# Minibinder design against a nucleoside diphosphate kinase regulator

The starting design is a helical minibinder of 77 residues, modelled against a nucleoside diphosphate kinase regulator from Alphaproteobacteria. All structures here are predictions, and the outcomes are computed from their interfaces rather than measured.

Starting design: QPVRDTKEIYEEMAERFPRFVAAMRRYLKAQLGLDPNVTREEFREAREEFMREFRKAAKDMTPEQREAVYDQLPFPF

Target: MSEKGRVRKMKEYSKKPRKPSIVIGKTDQERLNNLALVAAERFPEISDGLLLELERARVVADVSVPRNVVRMGSTVEYETDTGDARRVTLVFPRDADISEGKISILTPIGTALLGLAAGQAMNWAARDGRQHKLTVLTVS

Predicted starting complex, target first:
């Protein structure tokens, strides 16, 4: 019984795209790491995902983060596979403000955007519980 | 595929659904601010007000407006 389950799991092999390892500035890495630890009790799944991204990230000096890569404070234009295109500004939770278009890093979209470059795509879990694709159009 | 600024979407919502936008700002501040001084009861009250105002306004929102609301939340809704 248990050995047959092992074979079935191997056949679920998938080529679904995963977020590549990101490049992150030293300042953002330190601040996001602290945030994830503070947020772990209230938002354990997002906190764990963020910590995993930070753990595998390439940390560089802040000035070395490419301008077309999403960082904390970036204004990002992106589109989704549902046809929506949006502009948001990625911020820490304390600075989130819906009237200013500021979206928290502690959201599924916020976490998915961090570290992507213009032209890159990433799967994320949309409200309907299904995997959807977003593509970064511009970073500023 | 014109890009829509999320700020503009919320400005439009604030004009038509001012009580909802106020309730949403209160709820997000309580939930996303990670403020240890917000009590469990204060958070519950903010969430209940948000849900109440959302139910009142949601049927008159455009799909774009509803998606903008969901995007601000830390989990699927």
């Amino acid at each position: 019984m248990s050995e047959k389950g092992r074979v079935r799991k191997m056949k679920e092999y998938s080529k679904k795209p995963r977020k590549p390892s990101i490049v992150i500035g030293k300042t953002d890495q330190e601040r996001l790491n602290n945030l994830a630890l503070v947020a772990a009790e209230r938002f354990p799944e997002i906190s764990d995902g963020l910590l995993l991204e930070l753990e595998r990230a390439r940390v560089v000096a802040d000035v070395s983060v490419p301008r077309n890569v999403v960082r904390m404070g970036s204004t990002v234009e992106y589109e989704t596979d549902t046809g929506d295109a949006r502009r948001v500004t990625l911020v820490f939770p304390r600075d989130a403000d819906i009237s200013e278009g500021k979206i928290s890093i502690l959201t599924p979209i916020g976490t998915a955007l961090l570290g992507l470059a213009a032209g890159q795509a990433m799967n994320w879990a949309a409200r309907d519980g299904r995997q959807h694709k977003l593509t970064v159009l511009t970073v500023s | 595929q014109p890009v829509r600024d999320t700020k503009e979407i919320y400005e439009e919502m604030a004009e038509r659904f001012p009580r909802f936008v106020a309730a949403m700002r209160r709820y997000l501040k309580a939930q996303l601010g990670l403020d240890p001084n917000v009590t469990r009861e204060e958070f519950r009250e903010a969430r209940e007000e948000f849900m109440r105002e959302f139910r009142k306004a949601a049927k008159d929102m455009t799909p774009e407006q509803r998606e903008a609301v969901y995007d601000q939340l830390p989990f699927p809704f």

The binder's N-terminal segment, from Val3 to Thr6, pairs backbone to backbone with the target strand carrying Ala85, Arg86 and Arg87. Binder Tyr10, Met24, Arg25 and Gln72 gather around target Ile98, with salt bridges from Lys7 to target Glu100 and from Arg25 to target Asp97. The end of helix 2 meets target Arg42 and Phe43, and the C-terminal region reaches target Arg127. Each mutant is built on, and compared with, the best design so far, called the parent.

Mutant 1. The edits are V3L, R25M, Q31S and L73I. Val3 rests on target Glu77 and the Ala85 strand, Arg25 pairs with target Asp97, Gln31 meets target Arg42 and Phe43, and Leu73 grazes target Thr107 and Pro108. The mutant ranks far worse. It has no reliable pose, so removal of the Arg25 charge is only one possible cause.

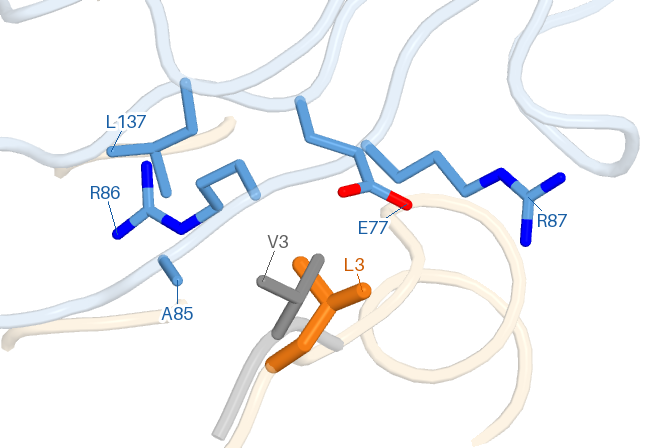
V3L beside target Glu77, Ala85, Arg86 and Arg87, with the old side chain gray, the new one orange and target residues blue. Throughout, dashed lines are the polar contacts of just the one model drawn; only those that persist from model to model count as bonds in the text.

Mutant 2. K7P and R25Y replace the partners of target Glu100 and Asp97, while L28I and E67D alter residues that brush target Ile98 and Arg86. The set is predicted to be strongly deleterious, and the binder cannot be placed with confidence. Lost charge pairs and a proline in helix 1 are both plausible reasons.

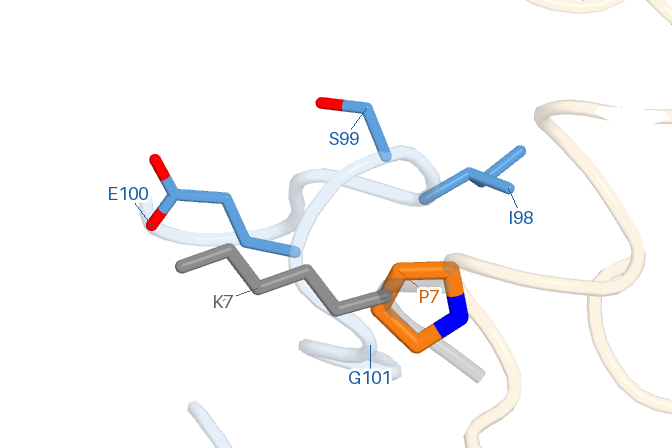
K7P near target Ile98, Ser99, Glu100 and Gly101.

Mutant 3. Q31K and G33N sit around the end of helix 2. Gln31 touches target Phe43 and hydrogen-bonds through its backbone to target Arg42, while Gly33 has no lasting contact. This pair comes out ahead in the prediction and becomes the parent. Lys31 keeps the old contacts, and the Asn33 backbone adds a bond to target Arg42. Better engagement of that arginine may explain the gain, though neither edit is tested alone.

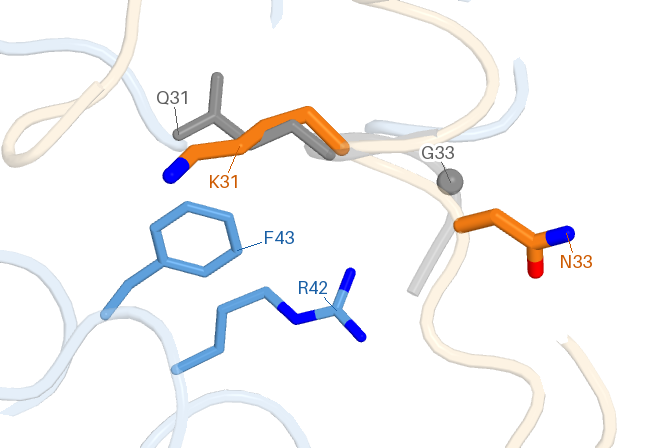
Q31K and G33N beside target Arg42 and Phe43.

Mutant 4. K31W and D71F put aromatic rings in place of Lys31, which meets target Arg42 and Phe43, and Asp71, which touches target Ile109. Affinity is expected to fall sharply. Trp31 packs against target Phe43 and Leu106, and Phe71 reaches target Trp124, Ala126 and His132. However, position 31 loses its bond to target Arg42, and Lys7 its salt bridge, suggesting that the added bulk shifts the binder.

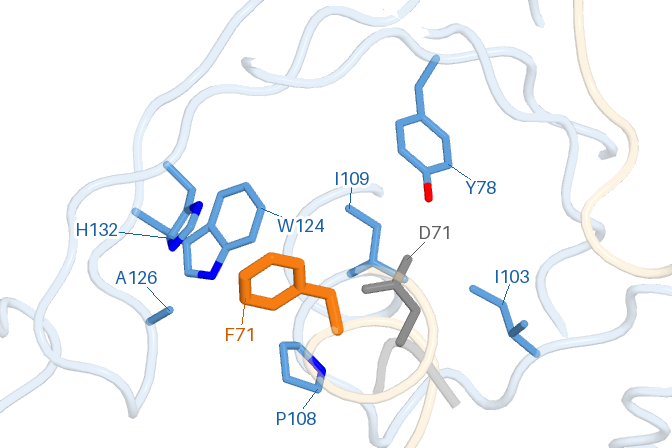
D71F among target Ile109, Trp124, Ala126 and His132.

Mutant 5. V3I enlarges the valine lying on the target's Ala85 strand, and L73T alters the light contact with target Thr107 and Pro108. The result ranks much worse. Ile3 keeps the same neighbours and the Thr73 backbone bonds to target Arg127, but Ala30 and Lys31 release target Arg42, and Gln72 leaves target Ile98. These more distant losses may matter, although the local contacts do not explain them.

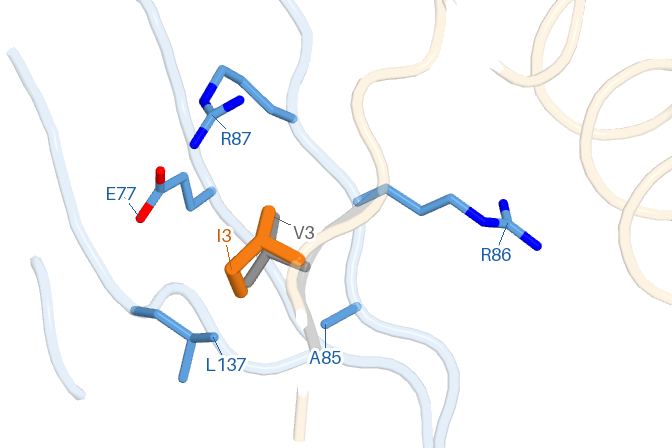
V3I near target Glu77, Ala85, Arg86 and Arg87.

Mutant 6. This mutant combines R25N, K31A, A68F and Q72N. Arg25 bonds to target Asp97 and Ser99, Lys31 meets target Arg42 and Phe43, Ala68 has no regular partner, and Gln72 lies on target Ile98. It comes out far behind in the prediction. Phe68 reaches target Ile98 and Asn72 moves to target Ile103, but Asn25 loses contact and Ala31 no longer bonds to target Arg42. The missing polar links probably outweigh the new packing.

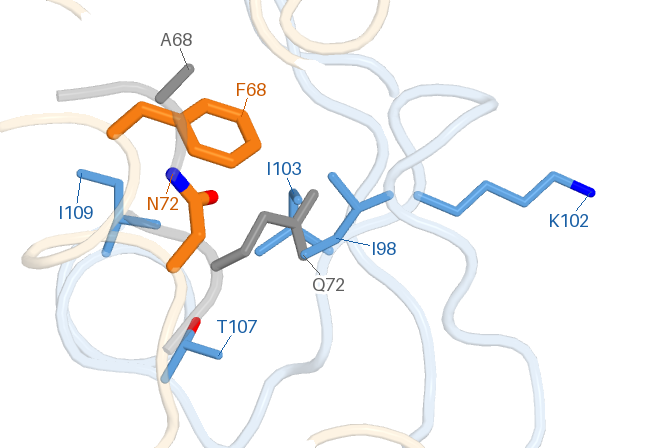
Q72N and A68F near target Ile98, Ile103 and Ile109.

Mutant 7. V3E puts an acid where valine packs against target Glu77 and the Ala85 strand, and L73M changes the residue skimming target Thr107 and Pro108. The prediction is strongly unfavorable. Met73 behaves like the leucine, but Glu3 lies near the like-charged target Glu77, and Arg4 and Thr6 lose their backbone pairing with the target. Repulsion plausibly peels the N-terminus away.

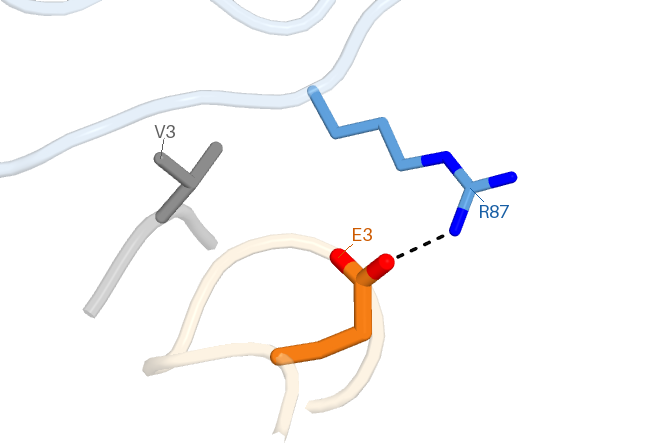
V3E near target Arg87, with the parent laid onto the mutant's pose.

Mutant 8. The edits are Q1G, T6V, Y70E and Q72L. Gln1 is free of the target, Thr6 hydrogen-bonds to the target Arg87 backbone, and Tyr70 and Gln72 touch target Arg127 and Ile98, respectively. Together they are expected to reduce affinity greatly. Val6 and Leu72 gain hydrophobic neighbours and Glu70 stays on target Arg127, yet links to target Glu100, Ser99 and Arg42 are lost. Those losses may dominate, but no single edit can be blamed.

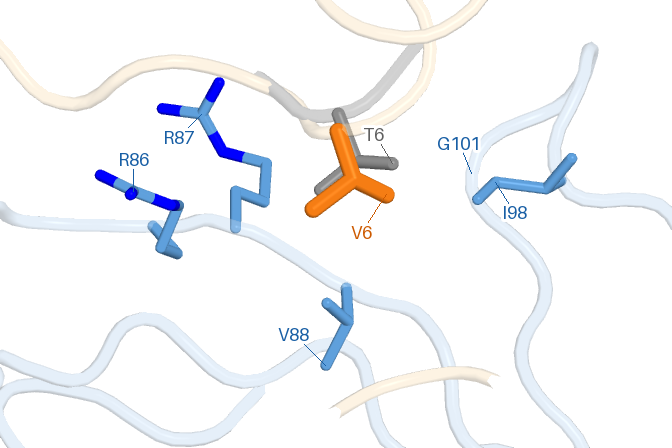
T6V among target Arg86, Arg87, Val88, Ile98 and Gly101.

Mutant 9. T6V returns with F43L, E67R and F75Y. Thr6 contacts target Arg87 and Gly101, the binder's Phe43 and Glu67 have no stable partners, and Phe75 lies on target Pro108 and Arg127. The combination is predicted to be beneficial, and the whole set is carried forward. Val6 keeps the backbone pairing while packing on target Arg86 and Val88. Arg67 forms a salt bridge with target Asp84, despite the nearby positive charge of target Arg86. Tyr75 reaches target Glu45, and Leu43 just grazes target Arg42. The new packing and charge pair are likely contributors, though the contrast with mutant 8 shows that T6V does not ensure a gain.

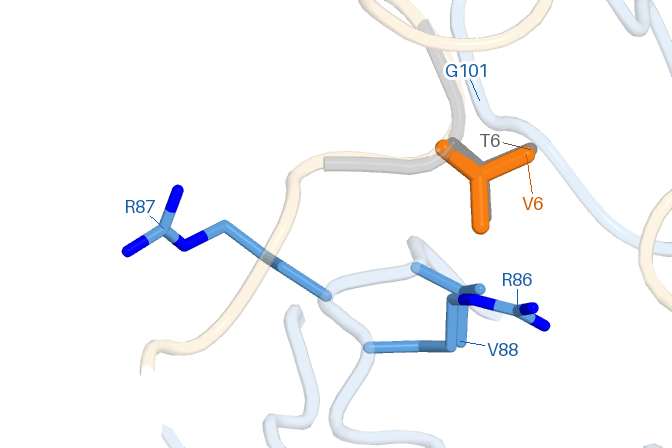
T6V against target Arg86, Arg87, Val88 and Gly101.

Mutant 10. E15R and K29R change residues in helices 1 and 2 that make no consistent contact with the target. The pair is predicted to be neutral, and the parent is retained. Neither arginine finds a partner, which probably explains why so little changes.

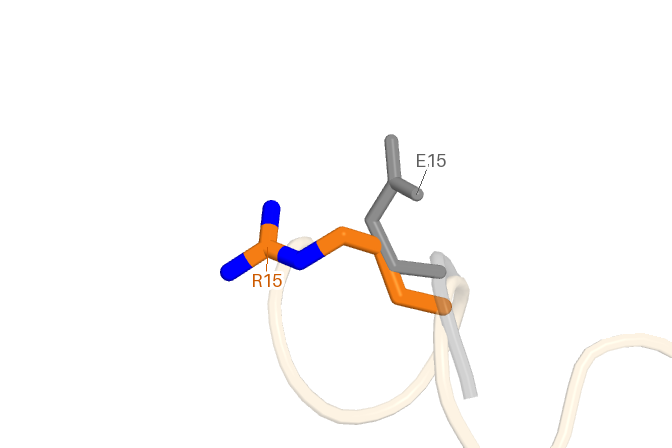
E15R, with no target residue close enough to be drawn.

Mutant 11. K7T, L32E and L73F replace the salt-bridge partner of target Glu100 and the leucines on target Ser104 and Arg127. This mutant ranks far below the parent. Thr7 touches target Glu100 without a charge pair, Glu32 hydrogen-bonds to target Ser104, and Phe73 only brushes target Pro108. Met24 also leaves target Ile98. The new hydrogen bond seems poor compensation for putting an acid in largely nonpolar surroundings.

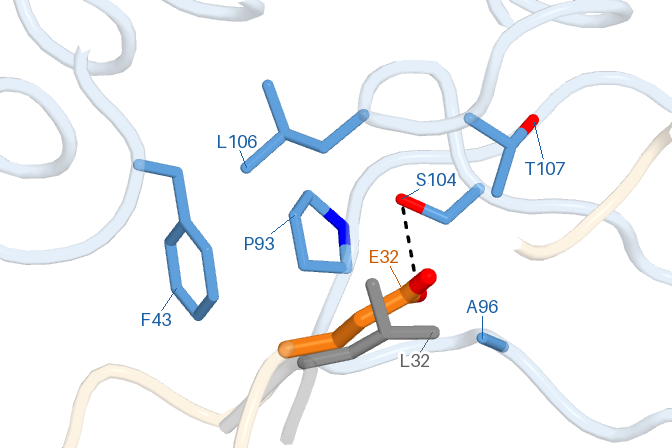
L32E among target Phe43, Pro93, Ser104 and Leu106.

Mutant 12. The edits are P2S, R4V, K7E and A30F. Pro2 skims target Ala85, Lys7 pairs with target Glu100, and Arg4 and Ala30 bond through their backbones to the target strand and target Arg42, respectively. A large drop in affinity is expected. The backbone bonds survive, but Glu7 now faces another acid, and Arg67 loses its salt bridge to target Asp84. The charge reversal is a likely contributor.

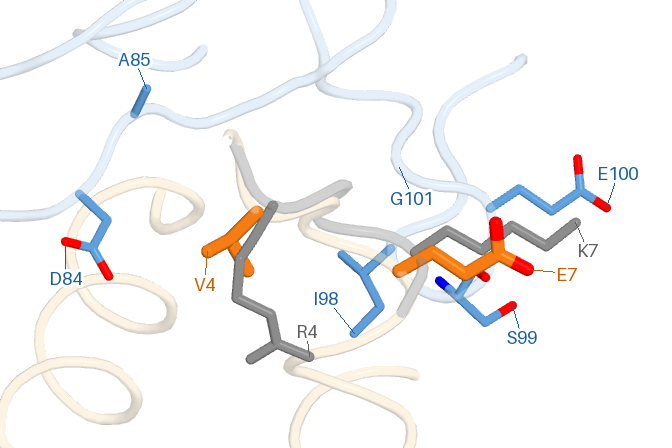
K7E and R4V near target Ala85, Ser99 and Glu100.

Mutant 13. R25V and R67K alter the arginines paired with target Asp97 and Asp84, and L32Y enlarges the residue on target Ser104. The mutant falls far behind in the prediction, with no dependable pose. Every mutant replacing Arg25 has fared badly, which suggests a need for its reach and charge, although other edits always accompany the change.

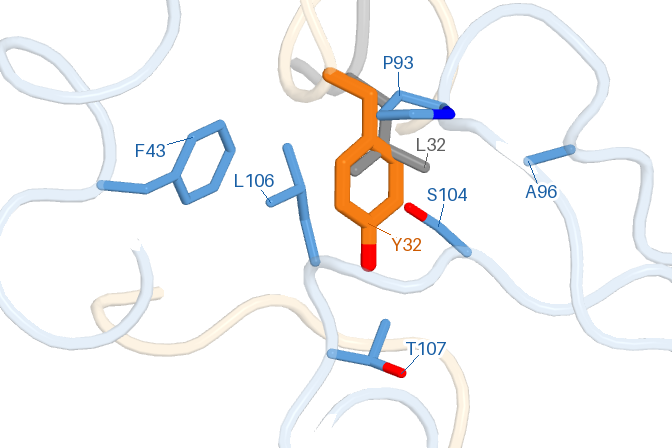
L32Y near target Phe43, Ser104 and Leu106, with the mutant laid onto the parent's pose.

Mutant 14. This set is I9D, A30V, R67A and Y70F. Ile9 lies on target Arg86, the Ala30 backbone bonds to target Arg42, Arg67 pairs with target Asp84, and Tyr70 grazes target Arg127. It is predicted to be strongly deleterious. Val30 keeps its bond and Phe70 packs on target Arg127. Asp9 gains a salt bridge to target Arg86, but Asp71 loses its own, and Ala67 contacts nothing. Weaker anchoring of helix 4 is a plausible cause.

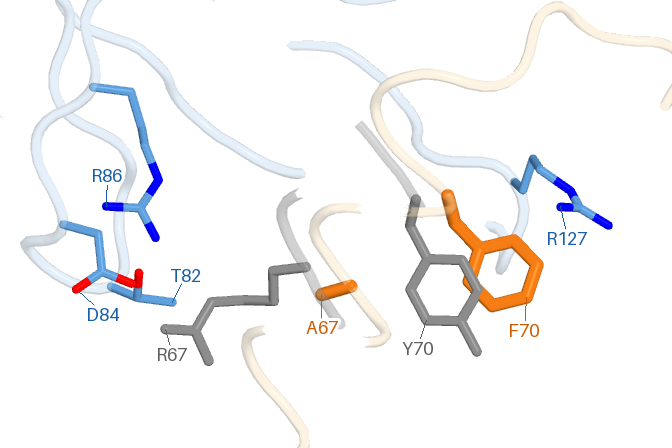
R67A and Y70F near target Thr82, Asp84, Arg86 and Arg127.

Mutant 15. F20P, K29R and A68F come together. Phe20 and Lys29 have no persistent target contact, and Ala68 lightly touches target Arg86. The mutant ranks better and becomes the parent. Arg29 joins Arg25 in pairing with target Asp97, Phe68 and Val6 pack on target Ile98, and Pro20 remains out of contact. Fuller burial of the isoleucine and the added salt bridge may both help. Context evidently matters, since K29R found no partner in mutant 10 and A68F did not rescue mutant 6.

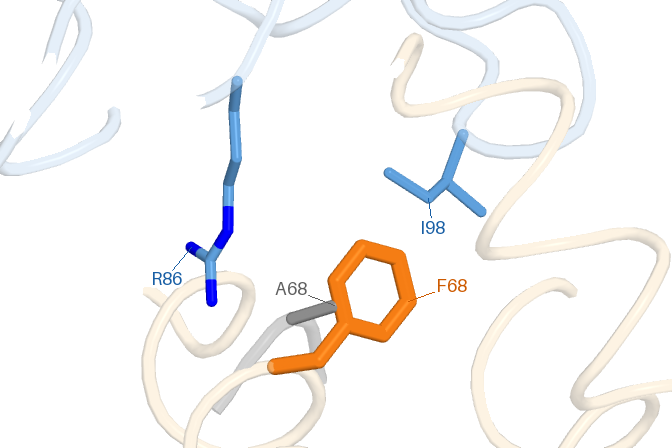
A68F beside target Arg86 and Ile98.

Mutant 16. Y10P and Q72S change residues that both cover target Ile98, with Tyr10 also touching target Ser99. Predicted affinity is greatly reduced, and no convincing pose emerges. The smaller side chains could uncover the isoleucine, and proline could disrupt helix 1.

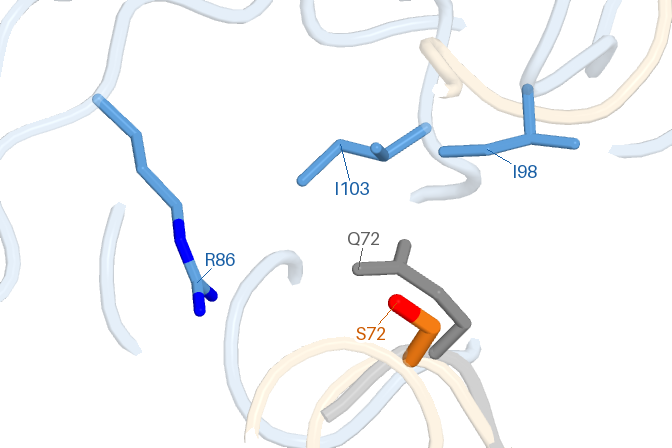
Q72S near target Arg86, Ile98 and Ile103, with the mutant laid onto the parent's pose.

Mutant 17. V3W, D5W and I9W place tryptophans along the target strand, where Val3 packs, Asp5 pairs with target Arg87 and Ile9 brushes target Arg86. L73E replaces the leucine on target Arg127. The ranking is far worse, and the placement is uncertain. Crowding of the strand and loss of the Asp5 charge are reasonable suspects.

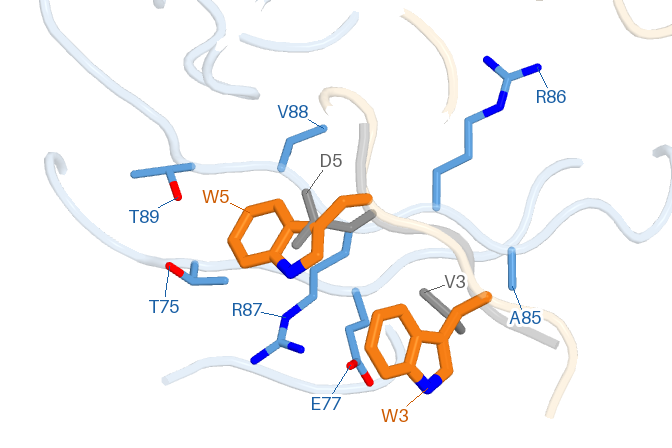
V3W and D5W near target Glu77, Ala85, Arg86 and Arg87.

Mutant 18. K7H and F68Q replace the residues resting on target Glu100 and Ile98, respectively. The pair comes out far behind in the prediction. His7 still touches target Glu100, while Gln68 hydrogen-bonds to target Arg86, which loses its salt bridge with Asp71. Neither Gln68 nor Val6 packs on target Ile98, and that lost cover probably contributes.

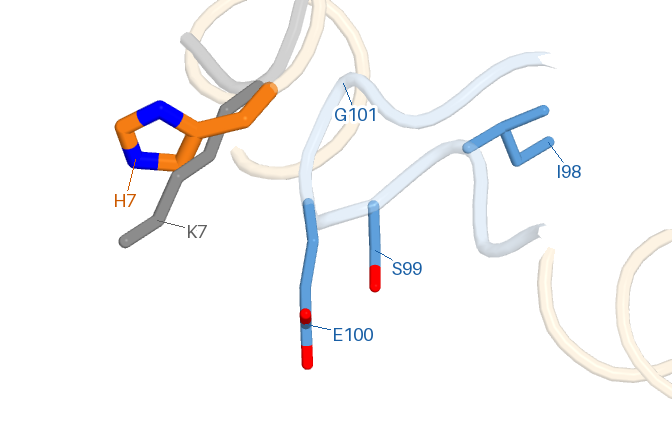
K7H near target Ile98, Ser99, Glu100 and Gly101.

The best design is mutant 15, which ranks far better than the start and has a confidently predicted interface. It carries T6V, F20P, K29R, Q31K, G33N, F43L, E67R, A68F and F75Y.

Final design: QPVRDVKEIYEEMAERFPRPVAAMRRYLRAKLNLDPNVTREELREAREEFMREFRKAAKDMTPEQRRFVYDQLPYPF

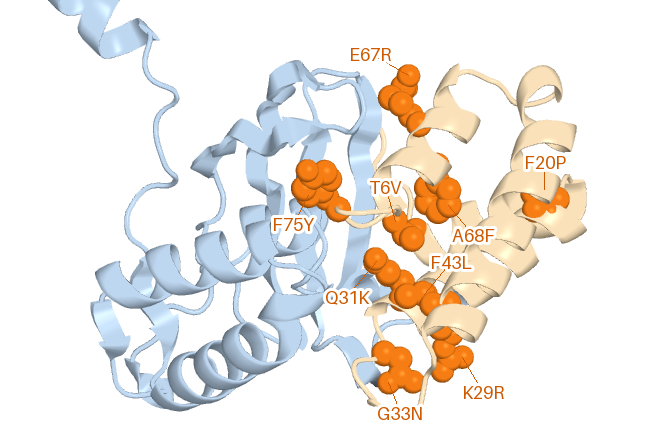
The final complex, with the target pale blue, the binder pale orange and side chains that differ from the start as orange spheres.

The predictions favor a binder that surrounds target Ile98 with nonpolar surface, here from Val6, Tyr10, Met24, Leu28 and Phe68, helped by Gln72. They favor backbone pairing with target Ala85 and Arg87, flanked by compact valines at binder positions 3 and 6. Charges should complement the target: Arg25 and Arg29 for its Asp97, Arg67 for its Asp84, Lys7 near its Glu100, and Asp5 and Asp71 for its Arg87 and Arg86. The end of helix 2 should offer backbone bonds to target Arg42, with Lys31, Leu32 and Leu34 against target Phe43, while Tyr70 and Leu73 rest on target Arg127.

The predictions disfavor acids at binder positions 3, 7 and 32, prolines at 7 and 10, large aromatics along the paired strand or at 31 and 71, and replacement of Arg25 or Leu73. Because the edits come in groups, these preferences are inferences, and a new local contact is worth little in these models when established ones are lost elsewhere.